# Mutating a minibinder against a phasin family protein

The site on this phasin family protein posed a problem of mixed chemistry: its helical surface interspersed greasy and aromatic side chains with serines and charged groups. A binder had to cover the former without stranding the latter away from water or a partner.

Target sequence: MEYKDFLETMRSFYKMGFGVSKTSLDLMKVAADSYVSLYEVYLRQVVPSEVFDSVKKSVEMYSESQAKVFENFRKLLDQLEKQQDEIFKRMIELTEKAQKKEKQ

Starting binder: MSEKERALARLDAALEKARGHPFFQSIIDRQAEALVRILENQPLSASERRRLERVIERYRRARQ

In silico complex, binder last:
Amino acid sequence: MEYKDFLETMRSFYKMGFGVSKTSLDLMKVAADSYVSLYEVYLRQVVPSEVFDSVKKSVEMYSESQAKVFENFRKLLDQLEKQQDEIFKRMIELTEKAQKKEKQ
Amino acid sequence: MSEKERALARLDAALEKARGHPFFQSIIDRQAEALVRILENQPLSASERRRLERVIERYRRARQ
């Protein structure tokens, strides 16, 4: 396997890794949001009507905090992918310089 | 939209989005089963019943 082919294989692996991670994160959020809605249906049935609006507000505040965590982790994955892309670009540039030096 | 309708609509969308992802499909299927058990013995509007039936159909189709 030529070194260029190895580098392109590395790029494919890390791009796939970030892709899978982002998809998994999105599905985790979908499952979390669905659970919150299910929980609100349950709470409407078991919590006294006089306090239900306060309980629902607390659940929604928790849900908003959870959404922020998902957003922050998504931003972190984007930043890490960008950093990995910069490292890959540098590796390609160094490989091209080495090839030119050998031909001289 | 009532809490029941919202939960059913979200679960219907979640079942579709989880298609082809066995781990998440299993999680969402369990949530669907739980919501169906909660709603089975409650009076439902026509809209709520239609959404419940859609969730049940989508859940069973995903297992087939």

The 64-residue binder had three helices. The first faced target S37, R44 and K56, while the second ran along the target from S24 to Y42. All structures and effects on binding described here were computed, not measured. Each step mutated the best design so far and was compared with it.

## Step 1: E3T, A18E, F24M

Adding E3T, A18E and F24M was predicted to make binding much weaker, leaving no reliable pose. Binder E3 had formed salt bridges with target R44 and K56, F24 had rested against target S24, L27 and M28, and A18 had grazed L27. Losing a charge pair, losing a ring or placing an acid beside leucine could each have contributed.

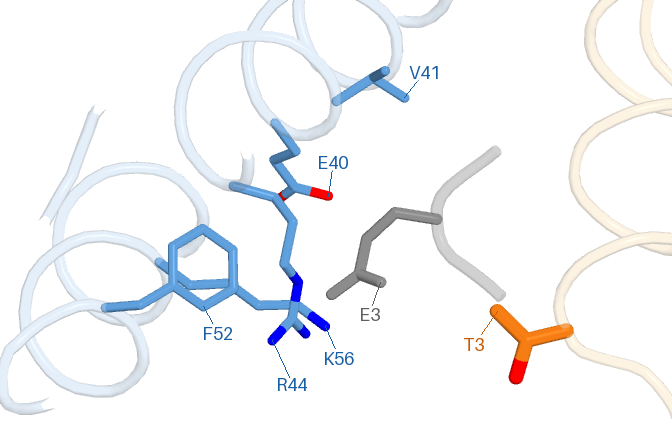
E3T overlaid on the earlier pose near target R44, F52 and K56, with the old side chain gray, the new orange and target residues blue. These views use one predicted model apiece and draw its polar contacts as dashes; the text follows the consensus of the predictions, so the two can differ.

## Step 2: S26G, D29A

The binder carrying S26G and D29A underperformed the starting design in predicted binding. Neither helix 2 position touched the target steadily, before or after. Elsewhere, binder L11 gained contact with target S34, while hydrogen bonds from binder Q31 to S34 and binder Q42 to target Q45 disappeared. Any effect was probably indirect.

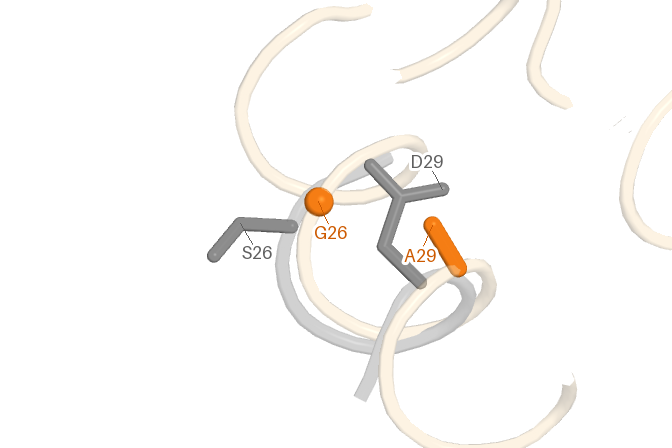
S26G and D29A, with no target residue close enough to draw.

## Step 3: H21M, F24L

Computed affinity after H21M and F24L stood far below that of the starting design. Binder H21, in the first loop, had joined F24 against target L27. With both rings replaced by aliphatic chains, no dependable placement emerged, suggesting that this patch needed shape as well as hydrophobicity.

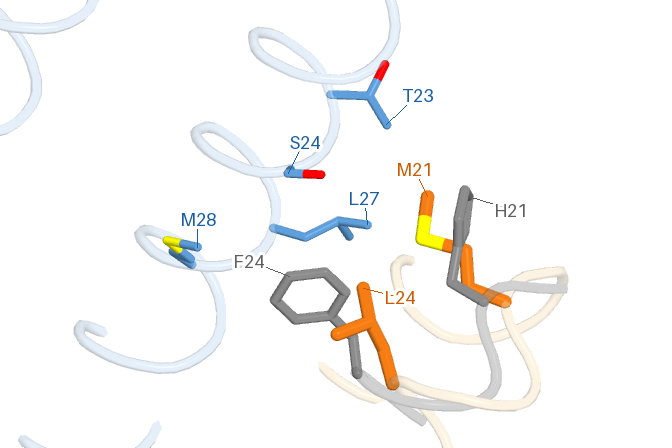
F24L and H21M overlaid on the earlier pose, beside target S24, L27 and M28.

## Step 4: R6M, I38L, Q42S

When introduced together, R6M, I38L and Q42S severely impaired modelled binding and left the pose uncertain. Binder R6 had only brushed target S37, but I38 had lain against target Y42, and Q42 had hydrogen-bonded to target Q45. Leucine's different branching or serine's shorter reach may have loosened this end.

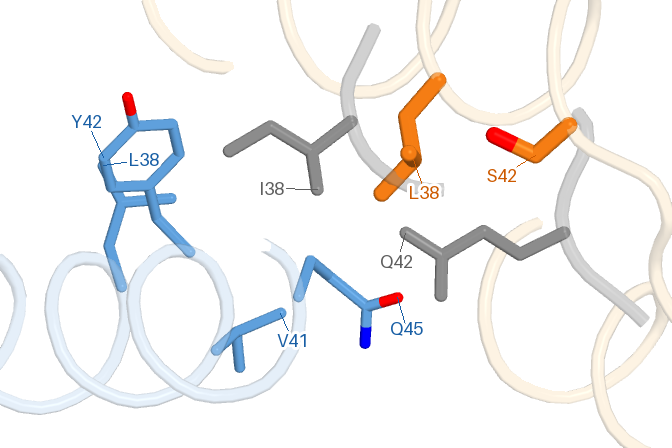
I38L and Q42S overlaid on the earlier pose, near target Y42 and Q45.

## Step 5: R6H, Q31E

The pair R6H and Q31E sharply worsened predicted binding, with no trustworthy pose. Binder Q31 had hydrogen-bonded to the backbone of target A31 and to S34, while nestling against Y35 and L38. Glutamate has a similar shape but lacks the amide's hydrogen-bond donor and adds charge, making it a likelier cause than the change at peripheral R6.

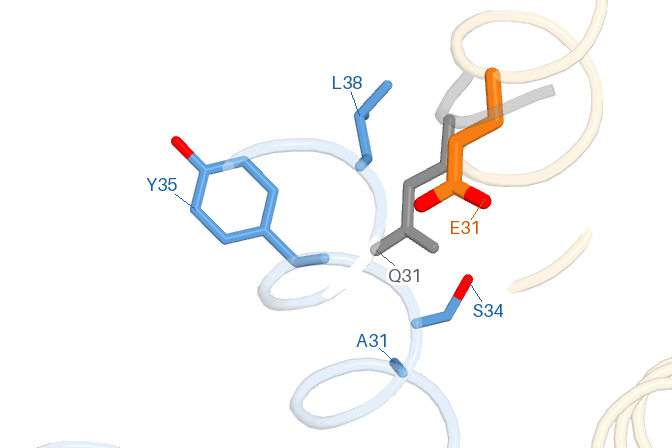
Q31E overlaid on the earlier pose among target A31, S34, Y35 and L38.

## Step 6: R10N, L52R, E53D

Adding R10N, L52R and E53D was expected to tighten binding, and this became the best design so far. Binder N10 kept arginine's hydrogen bond to target S37 with a shorter, neutral side chain; positions 52 and 53, in helix 3, made no steady target contact. The same L11 contact appeared and the same two hydrogen bonds vanished as in step 2, so those shifts did not explain the gain.

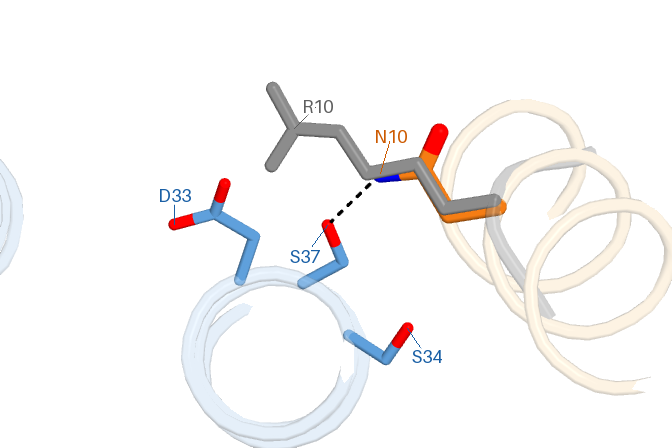
R10N beside target D33, S34 and S37.

## Step 7: S26G, S47R, Y59L

The variant with S26G, S47R and Y59L fell short of the step 6 design in computed binding. None of these positions held a target contact in either form, and binder A34 actually gained one with target L38. The contacts left the decline unexplained.

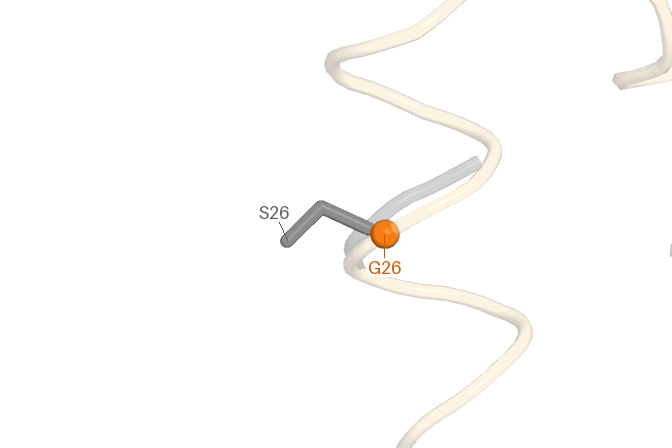
S26G, with no target residue within drawing range.

## Step 8: E3G, L11I, Q31V

Predicted affinity after E3G, L11I and Q31V lay far below that of the best design so far, and the pose became unreliable. Glycine removed the binder side chain that had paired with target R44 and K56 and leaned on F52. Valine could not reproduce Q31's hydrogen bond to the target backbone, and isoleucine reshaped the residue touching target S34. Their contributions could not be separated.

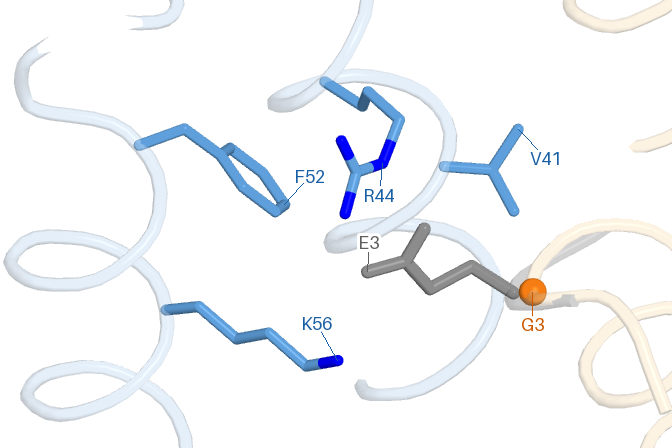
E3G overlaid on the earlier pose, near target R44, F52 and K56.

## Step 9: A18F, F24L

Once introduced, A18F and F24L greatly impaired predicted binding, giving no credible pose. Binder A18 had scarcely reached target L27, which F24 covered along with S24 and M28. A new ring at position 18 apparently did not substitute for the lost one, and may have crowded the patch.

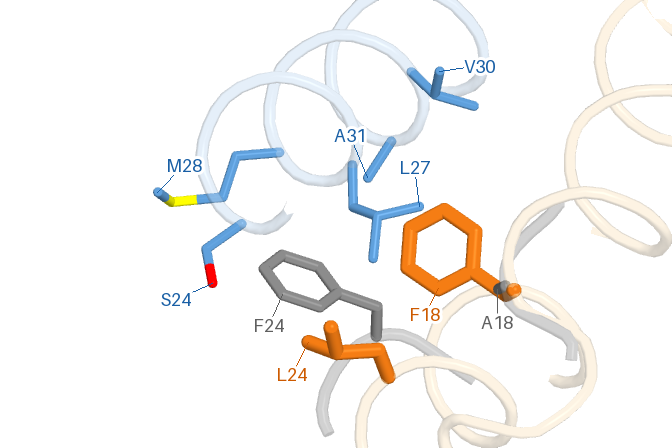
F24L and A18F near target S24, L27, M28, V30 and A31.

## Step 10: S26G, S45T

The combination of S26G and S45T left computed binding about the same and was not kept. Neither position engaged the target steadily. Glycine usually destabilizes helices, but its tolerance here suggested that S26G alone did not account for steps 2 and 7.

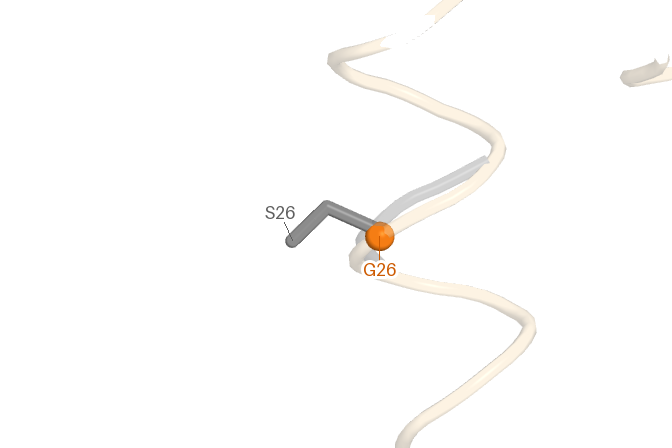
S26G, with no target residue near enough to show.

## Step 11: F24L, Q31L, Q42R

Adding F24L, Q31L and Q42R was predicted to weaken binding greatly, and no pose was convincing. All three binder residues had touched the target: F24 around L27, Q31 at A31, Y35 and L38, and Q42 at Q45. Leucine at 31 might suit the greasy neighbours, but its side chain could not hydrogen-bond to the target backbone.

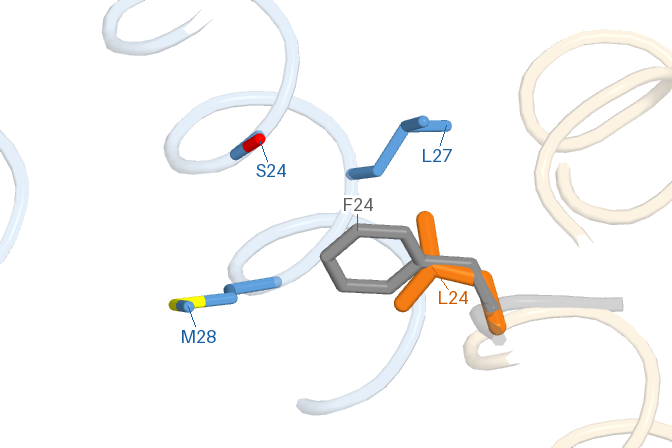
F24L overlaid on the earlier pose, against target S24, L27 and M28.

## Step 12: Q25E, R30G

The binder bearing Q25E and R30G roughly matched the best design so far in modelled binding and was set aside. Both helix 2 positions stayed clear of steady target contact. Binder Q31 regained its hydrogen bond to target S34, while binder L11 lost S34 and binder I28 lost target A31, an exchange with no evident net benefit.

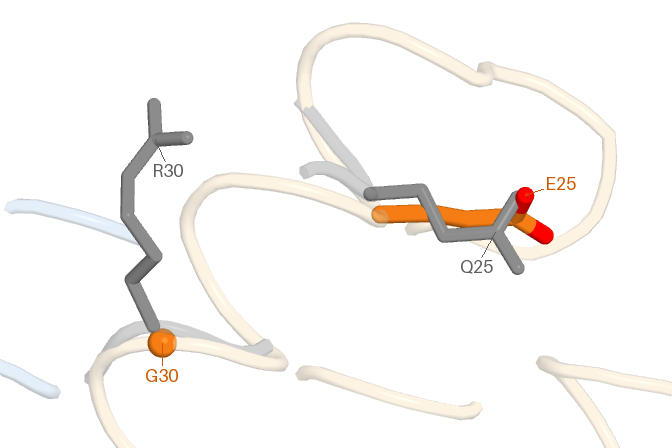
Q25E and R30G, with no target residue close enough to draw.

## Step 13: V36L, Y59L

Computed affinity after V36L and Y59L rose above that of the step 6 design, and both were carried forward. Neither residue contacted the target steadily, so the interface offered no explanation. Leucine favors helices more than valine and might have steadied helix 2. Y59L had also appeared in step 7's decline, and neither mutation could be credited alone.

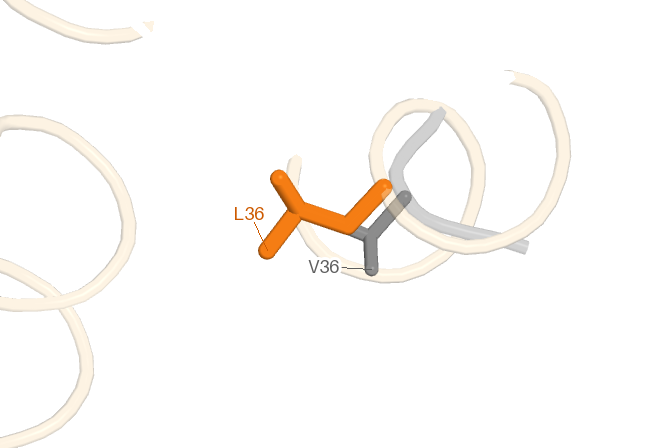
V36L, with no target residue within drawing range.

## Step 14: A7Q, L35R, I38V

When introduced into this binder, A7Q, L35R and I38V badly impaired predicted binding, leaving its placement unresolved. Binder L35 had sat against target L38 and V41, a hydrophobic surface poorly suited to arginine's charge. Glutamine also added bulk where A7 met target S37, and valine shortened the side chain reaching target Y42.

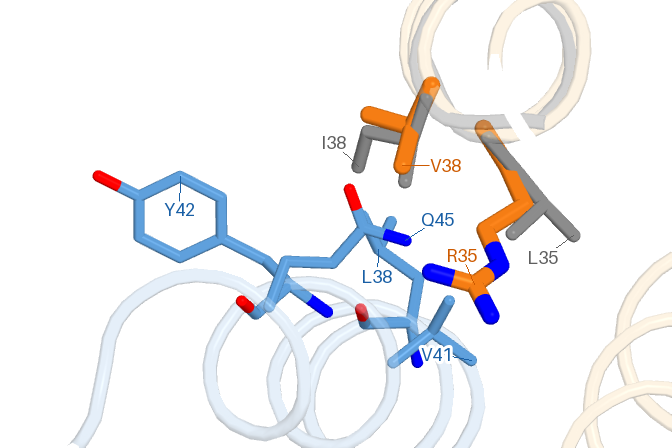
L35R and I38V overlaid on the earlier pose, near target L38, V41 and Y42.

## Step 15: K17R, F24L

The pair K17R and F24L worsened modelled binding, although a pose survived. Binder R17 settled against target L27, which lysine had only skimmed. Binder L24 retained L27 and reached target A31, but lost S24 and M28. Leucine thus seemed to cover this patch less well than phenylalanine, in keeping with the earlier F24L variants.

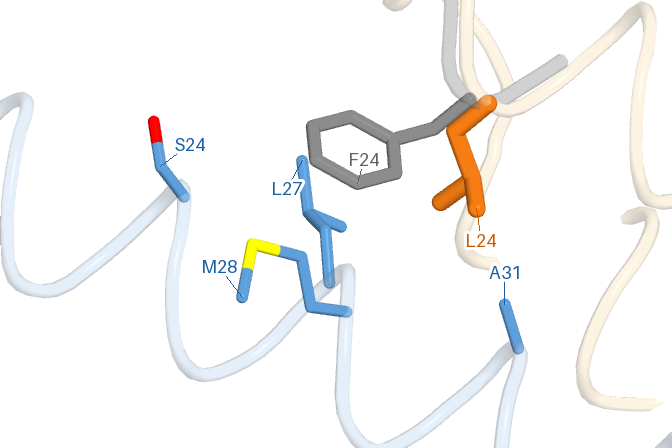
F24L beside target S24, L27, M28 and A31.

## Step 16: A14L, L35F

Adding A14L and L35F was expected to make binding far weaker, with no well-defined pose. Binder A14 had lightly touched target V30 and S34, while L35 had fitted against target L38 and V41. Both replacements were hydrophobic but larger, so crowding was a plausible cause.

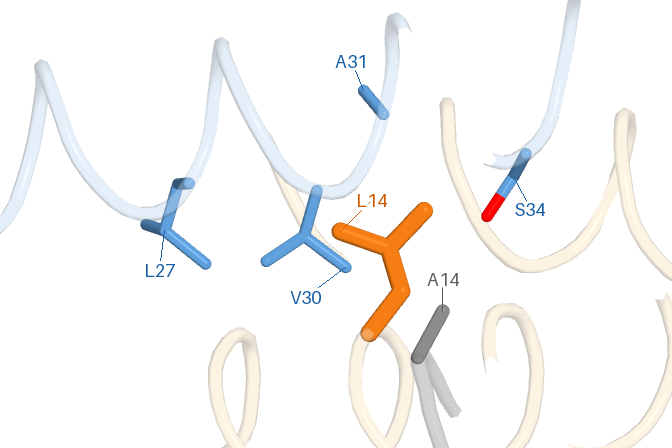
A14L near target L27, V30, A31 and S34.

## Step 17: A14D, F24M, L35P

The binder carrying A14D, F24M and L35P greatly underperformed the best design so far in predicted binding and lacked a reliable pose. Aspartate put charge near target V30, and methionine replaced the ring on target L27 and M28. Proline removed the leucine facing target L38 and V41 and probably distorted helix 2.

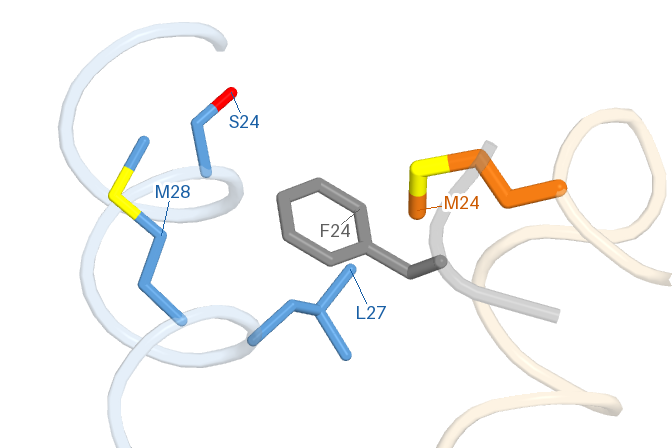
F24M overlaid on the earlier pose, beside target S24, L27 and M28.

## Step 18: R30G, S47R

Predicted affinity after R30G and S47R stood about level with that of the best design so far, and neither was retained. Both positions lacked steady target contacts before and after. As in step 12, the binder's arginine at 30 appeared dispensable.

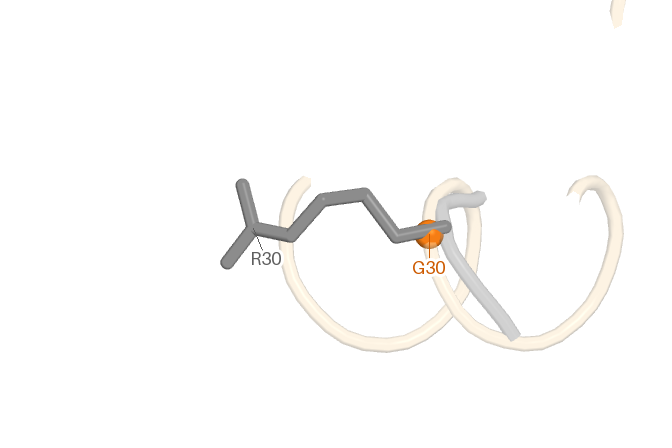
R30G, with no target residue near enough to show.

## The resulting design

The best design overall came from step 13 and carried R10N, V36L, L52R, E53D and Y59L. Its modelled interface was confident, and its predicted binding far exceeded that of the start.

Final binder: MSEKERALANLDAALEKARGHPFFQSIIDRQAEALLRILENQPLSASERRRRDRVIERLRRARQ

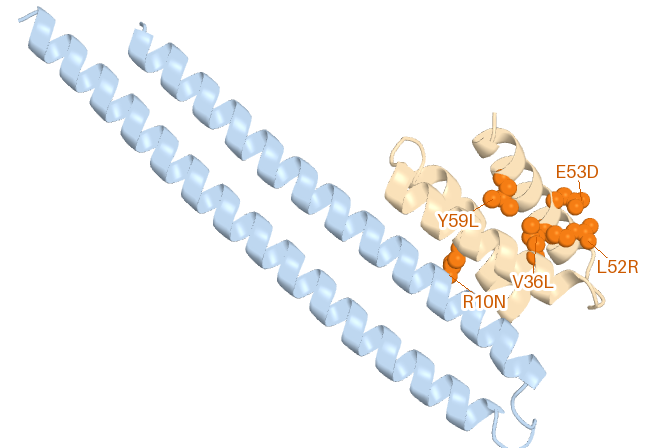
The final complex, with the target pale blue, the binder pale orange and side chains differing from the start as orange spheres.

## What the predictions favored

The predictions favored a hydrophobic strip with well-placed polar partners, though no mutation was tested alone. Binder F24, supported by H21, covered the patch around target L27, and I28 met target A31. Binder Q31 supplied a neutral amide to A31's backbone while lying against target Y35 and L38. Medium-sized aliphatic side chains, binder L35 and I38, suited target L38, V41 and Y42.

Around this strip, binder E3 supplied an acid for target R44 and K56, while R6 paired with target E40 despite lying near the like charge of K56. Small A7 and polar N10 met target S37, L11 touched S34, and Q42 hydrogen-bonded to Q45.

The changes to avoid were those recurring in variants predicted to bind worse: removing the binder's ring at 24, acid at 3 or amide at 31, putting charge, bulk or proline at 35, and replacing I38 or A14. Both predicted gains preserved these residues, and four of the five retained mutations lay outside steady contact with the target.